The starting design was a helical minibinder of 94 residues, and the modelling could not settle how it sat on its target, a VRR-NUC domain-containing protein. Every structure and outcome we will discuss was computed, and none was measured.

Here is the target: MRESPIEARLSREVKHAGGLCLKWVSPGCTGVMDRIVLLPGGRVIFVELKQPGGRLSERQKWMADALARLGMDVRCLWGKEQVDEFLEEVTRGGIPSA

And here is the starting binder: QSQAEIEERLFKRLEATLLEIVPLTGEVGKILAKPKAPKEARKQLKVAKKIQKNLNKLVKEVKKQAKNPDVINFAIGLRDLLKELIDILKKKAQ

Each mutant was built on, and compared with, the best design up to that point, which we will call the baseline.

## Mutant 1: F11I and E15K

Introduced into this binder, F11I and E15K were a predicted setback for binding. Both lay in binder helix 1, one removing an aromatic ring and the other reversing a charge. Neither design had a reliable placement, so contacts could not explain the result.

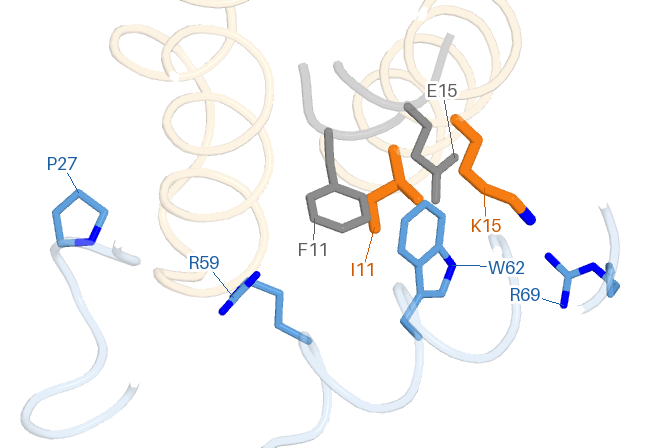
E15K and F11I near target Pro27, Arg59 and Trp62, with old side chains in gray, new ones in orange and target residues in blue. Throughout, dashed lines are the polar contacts of just the one model drawn; the text follows the consensus of the predictions, so the two can differ.

## Mutant 2: G29D

With G29D present, the binder's hold was predicted to loosen. A glycine in helix 1 gave way to an acidic side chain, but the complex remained too uncertain to show why that hurt.

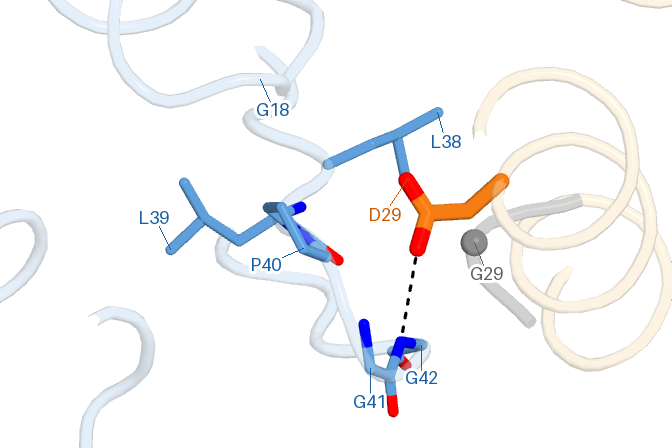
G29D near target Leu38, Pro40, Gly41 and Gly42.

## Mutant 3: L81A

For the L81A mutant, computed affinity held roughly steady. The small alanine, in binder helix 3, only grazed target Lys23. The starting design remained the baseline.

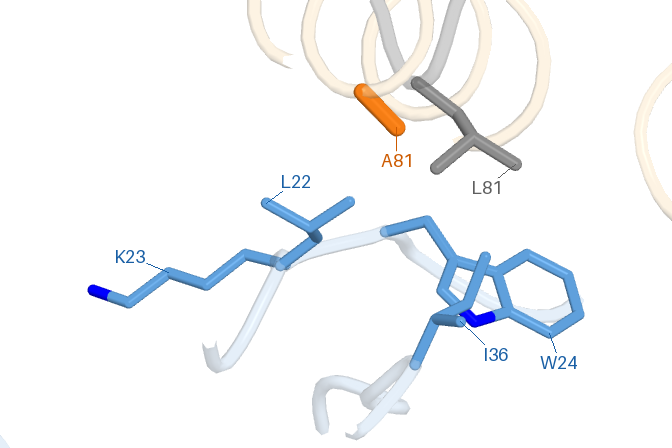
L81A beside target Leu22, Lys23, Trp24 and Ile36.

## Mutant 4: E15Y and I88W

E15Y with I88W moved predicted binding in neither direction. Binder Tyr15 lay against target Trp62 and Ala66, and binder Trp88 against target Leu20. Those plausible aromatic contacts brought no clear gain, and neither mutation was kept.

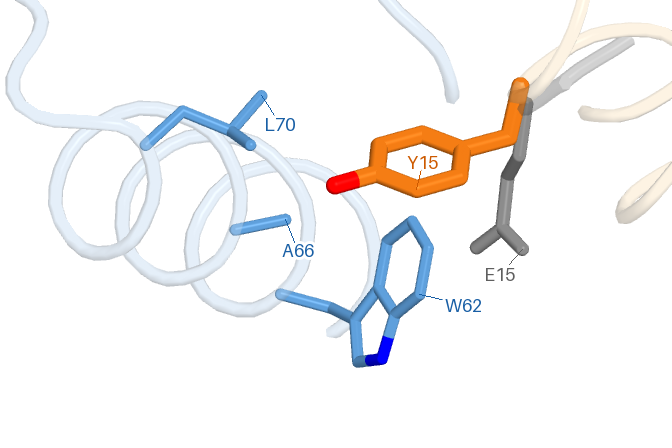
E15Y with target Trp62, Ala66 and Leu70.

## Mutant 5: F11M and L18Q

Introduced together, F11M and L18Q were a predicted improvement. The binder now had a defined position, with its Met11 against target Pro27. Its Gln18 touched target Met63 and hydrogen-bonded to the backbone of target Val25, which a leucine side chain cannot do. Either that bond or methionine's flexibility may have helped seat helix 1. Both mutations entered the baseline.

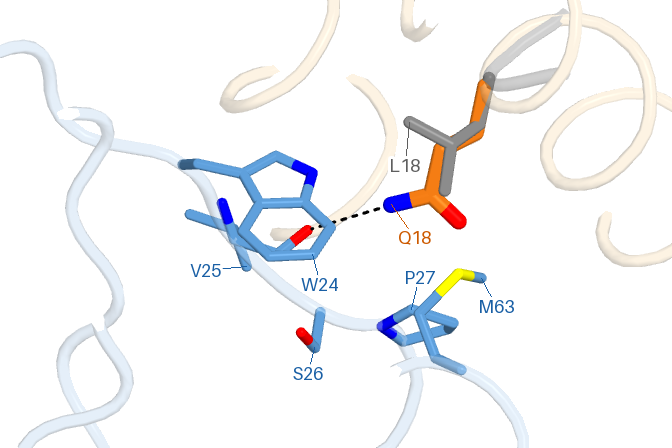
L18Q near target Trp24, Val25 and Met63, with the old binder laid onto the new pose.

## Mutant 6: G29Y and L81V

With G29Y and L81V in place, the modelled hold loosened. Binder Gly29 had skimmed target Gly42 and Val44, while binder Leu81 had rested on target Leu22, Trp24 and Ile36. The mutant could no longer be placed reliably, perhaps because tyrosine needed too much room or valine had too little reach.

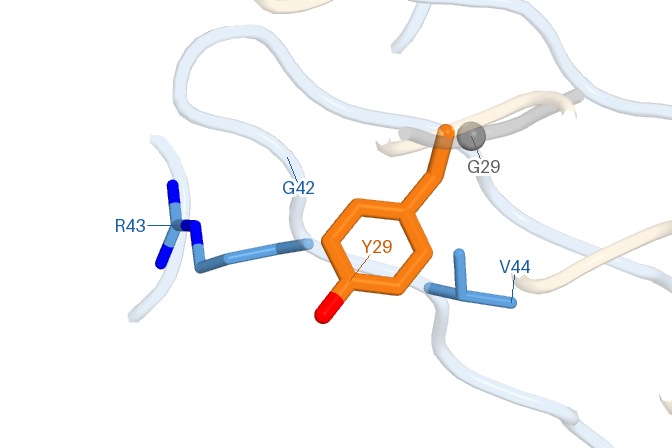
G29Y beside target Gly42, Arg43 and Val44.

## Mutant 7: L81I

For L81I, predicted affinity declined. Leucine's fit against target Leu22, Trp24 and Ile36 gave way to an uncertain placement. Isoleucine is the same size but branches nearer the backbone, so shape probably mattered here. Alanine had been tolerated earlier, though in a binder with no settled fit to lose.

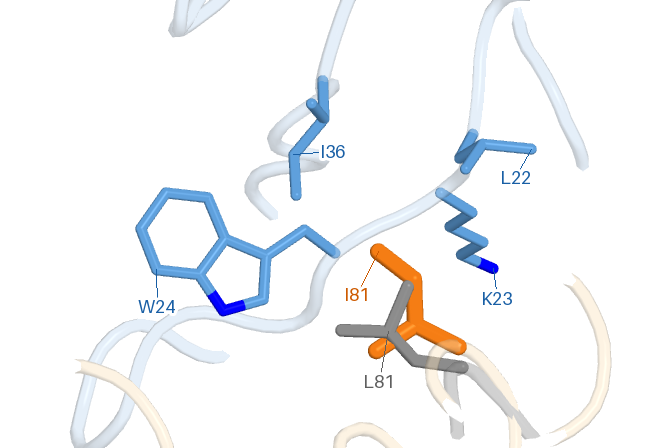
L81I with target Leu22, Trp24 and Ile36.

## Mutant 8: V22I and F74R

For V22I with F74R, the direction of predicted binding was steeply downward. Binder Val22 had contacted target Leu67, and binder Phe74 target Pro27, but now no dependable pose emerged. Extra bulk at the first site or a charge at the second could have disrupted these nonpolar contacts.

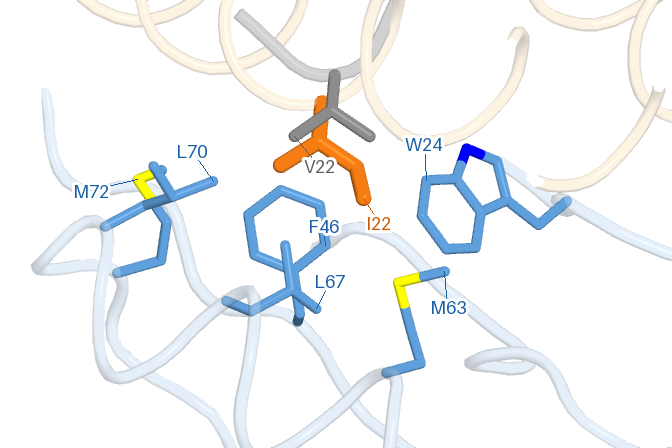
V22I among target Trp24, Phe46, Leu67 and Met72.

## Mutant 9: T25W and I88W

Added to the baseline, T25W and I88W were a neutral change for predicted binding. Where binder Thr25 had only brushed the surface, tryptophan covered target Leu22, Ile36, Leu38 and Phe46. However, binder Trp88 found no lasting partner, and binder Leu81 lost target Leu22. Gains and losses may have cancelled, and the baseline stood.

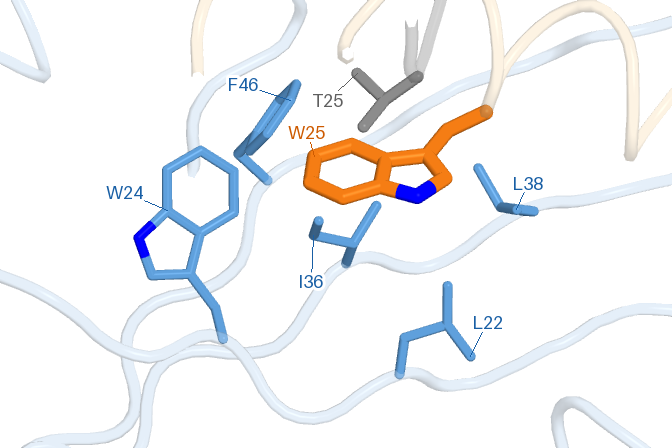
T25W with target Leu22, Ile36, Leu38 and Phe46.

## Mutant 10: G26V

With G26V present, the hold was predicted to tighten greatly. The glycine in binder helix 1 had made no consistent contact, whereas valine reached target Met72. It probably filled an empty hydrophobic space, and since it came alone, we can give it the credit. G26V was carried forward.

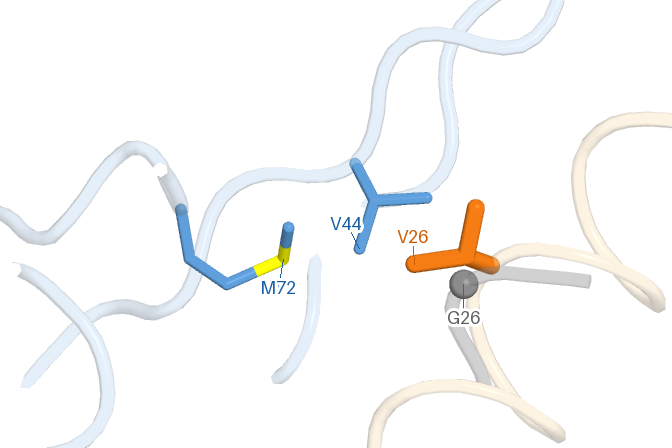
G26V beside target Val44 and Met72.

## Mutant 11: E15L

For the E15L mutant, computed affinity fell. Binder Glu15 had formed a salt bridge with target Arg59 and leaned on target Trp62 and Met63. Leucine kept only the tryptophan contact, and binder Val22 also lost target Trp24. The charge pair apparently mattered once the binder was seated, although tyrosine had been tolerated in a double mutant of the unsettled starting design.

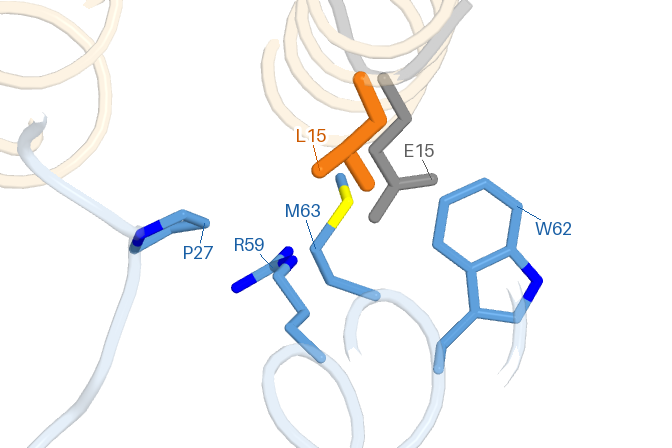
E15L near target Arg59, Trp62 and Met63.

## Mutant 12: L19F and L78F

L19F with L78F sent predicted binding sharply downward. Binder Leu19 had nestled against Trp62, Met63 and Ala66 on a target helix, where phenylalanine met only Trp62 and Leu70. Binder Phe78 gained target Trp24, but binder Met11, Glu15 and Val22 all lost contacts. One or both rings may have displaced helix 1.

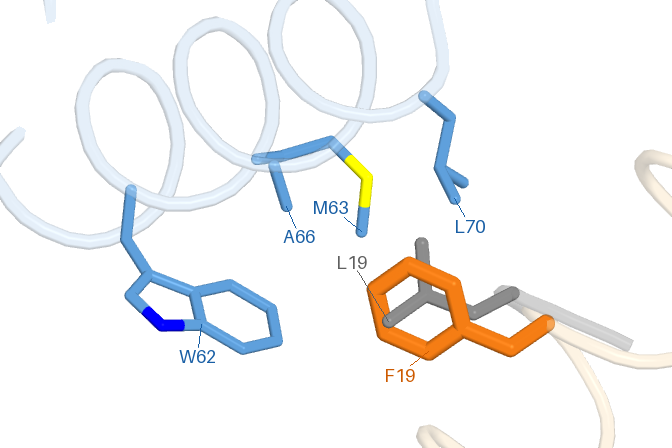
L19F with target Trp62, Met63, Ala66 and Leu70.

## Mutant 13: V26M

Introduced alone, V26M was neutral for predicted binding. Methionine kept target Met72 and also reached target Val44. This suggested that a modest hydrophobic side chain already did the job, and valine stayed.

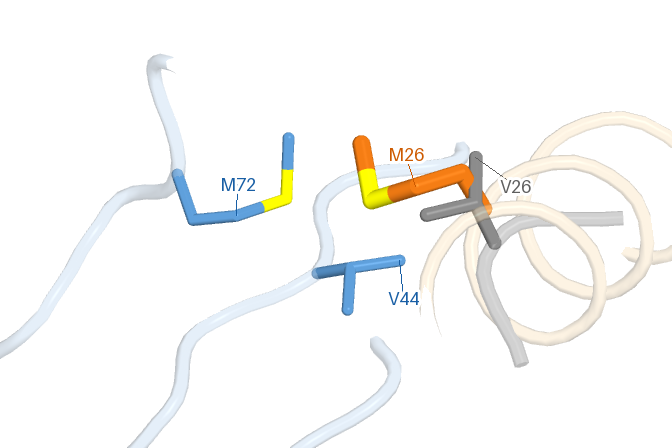
V26M beside target Val44 and Met72.

## Mutant 14: E8K and L19W

With E8K and L19W present, the modelled hold loosened greatly. Binder Trp19 spread farther along the target helix, to Leu67 and Leu70, and binder Leu32 gained target Leu38. But lysine broke binder Glu8's salt bridge with target Arg59, and binder Met11 and Glu15 lost packing on that helix. The reversed charge, the bulky ring or both could have been responsible.

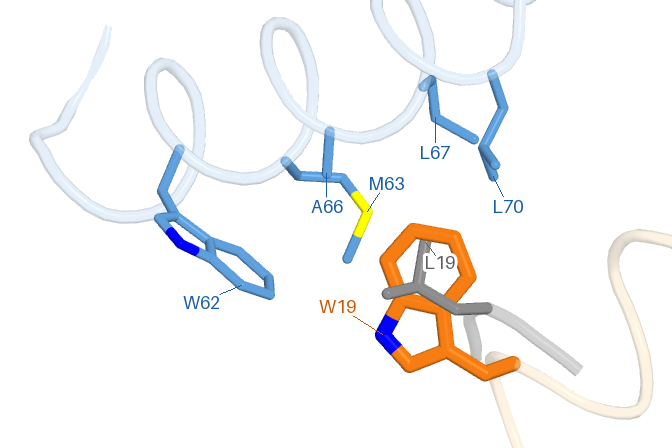
L19W with target Trp62, Met63, Ala66, Leu67 and Leu70.

## Mutant 15: V22A and F74M

For V22A with F74M, predicted affinity improved greatly. Binder Ala22 kept target Phe46 and Met72 while giving up Trp24 and Leu67, and binder Met74 kept target Pro27 but not Val25.

Now consider the neighbours. Binder Leu19 traded target Trp62 for Leu67 and Leu70, and binder Pro23 gained target Met72, although binder Leu81 lost target Trp24. The smaller alanine may have let helix 1 settle closer, but neither mutation was tested alone. Both joined the baseline.

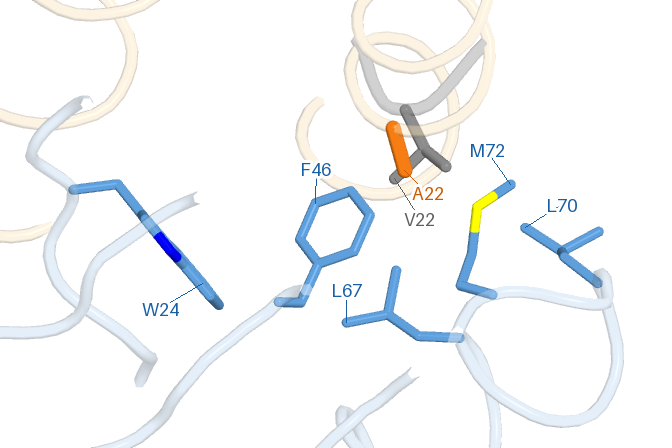
V22A among target Trp24, Phe46, Leu67 and Met72.

## Mutant 16: Q18Y and E84W

For Q18Y with E84W, the predicted direction was downward. Binder Tyr18 kept glutamine's partners, target Trp24 and Met63, added Val32, Phe46 and Leu67, and hydrogen-bonded to the target's Met33 backbone. Binder Trp84 and others in helix 3 also gained packing. Yet binder Pro23 lost target Met72, and binder Asp70 lost target Gly28 and Thr30. Accommodating the rings may have cost more than it returned.

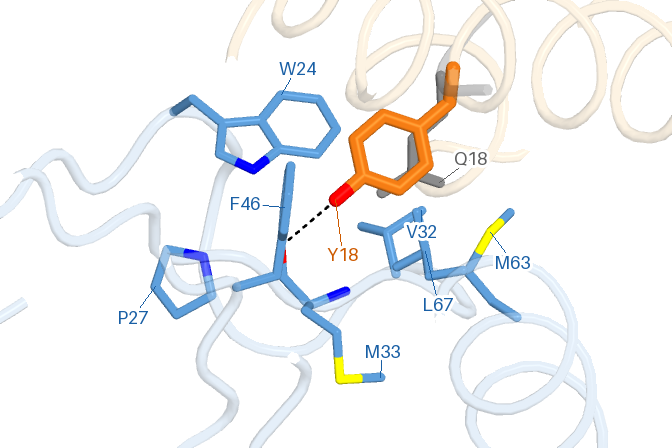
Q18Y near target Trp24, Val32, Met33 and Met63.

## Mutant 17: G29R and N73F

Introduced into the baseline, G29R and N73F were a large predicted setback. Binder Phe73, like the asparagine before it, hardly met target Val25. Binder Arg29 pressed against target Gly42 and Val44, while binder Pro23, Thr25 and Val26 lost contacts, as though arginine were propping the helix away.

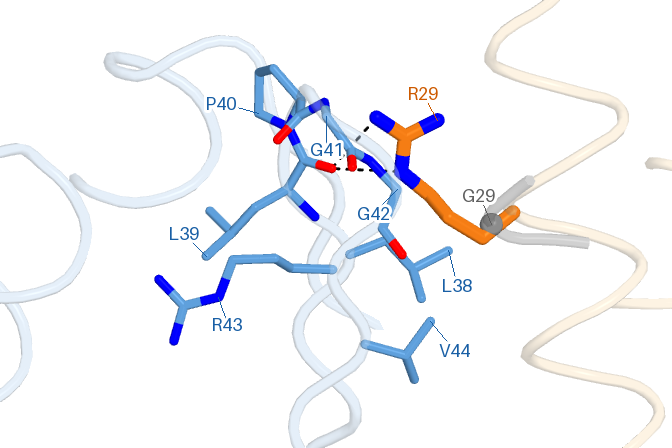
G29R beside target Gly42, Arg43 and Val44.

## Mutant 18: E8D and L19K

With E8D and L19K in place, the hold was predicted to weaken severely. Binder Asp8 preserved the salt bridge with target Arg59. Binder Lys19, however, kept only target Met63, losing Ala66, Leu67 and Leu70, and binder Ala22 lost target Met72. A charge on that hydrophobic patch seemed the likelier cause, though it was not isolated.

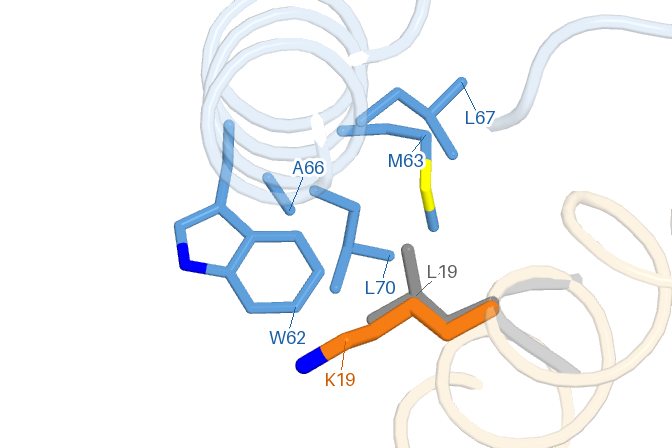
L19K with target Met63, Ala66, Leu67 and Leu70.

## Mutant 19: L19M and D70E

For L19M with D70E, computed affinity declined. Binder Met19 retained leucine's partners. Binder Glu70 still touched target Gly28 but lost aspartate's hydrogen bonding to target Thr30, including its backbone. The longer acid may have fitted that loop poorly, although methionine could also have contributed. Neither was kept.

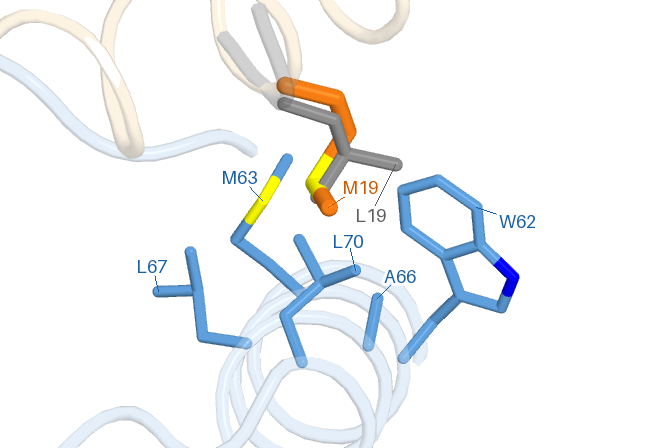
L19M with target Met63, Ala66, Leu67 and Leu70.

## The final design and what the target wants

The best design overall was mutant 15, carrying F11M, L18Q, V22A, G26V and F74M. Its predicted binding was far better than that of the starting design, and its interface was modelled with confidence.

Here is its sequence: QSQAEIEERLMKRLEATQLEIAPLTVEVGKILAKPKAPKEARKQLKVAKKIQKNLNKLVKEVKKQAKNPDVINMAIGLRDLLKELIDILKKKAQ

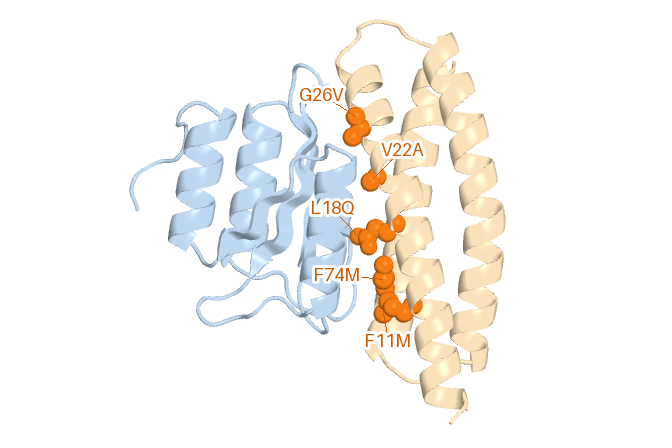
The whole final complex, with the target in pale blue, the binder in pale orange and side chains that differ from the start as orange spheres.

So what did the predictions favor? Binder helix 1 carried most of the interface. Its acidic Glu8 and Glu15 paired with target Arg59, its flexible Met11 lay on target Pro27, and its Gln18 rested on target Trp24 and Met63, now without the earlier hydrogen bond. Farther along, the favored binder had leucine at 19 against the target's hydrophobic helix face, a small alanine at 22, and valine or methionine at 26 against target Val44 and Met72.

In helix 3, the predictions favored a short acid at binder position 70 for hydrogen bonding to target Thr30, a nonpolar methionine at 74 against target Pro27, and leucine at 81 against target Leu22 and Ile36.

They argued against replacing binder Gly29, removing the acids facing target Arg59, putting a ring or a charge at binder position 19, or branching near the backbone at 81, although several of those warnings rested on paired mutations. Large aromatic additions often made new contacts without improving predicted binding, and the models favored modest side chains that fitted this target while leaving their neighbours well seated.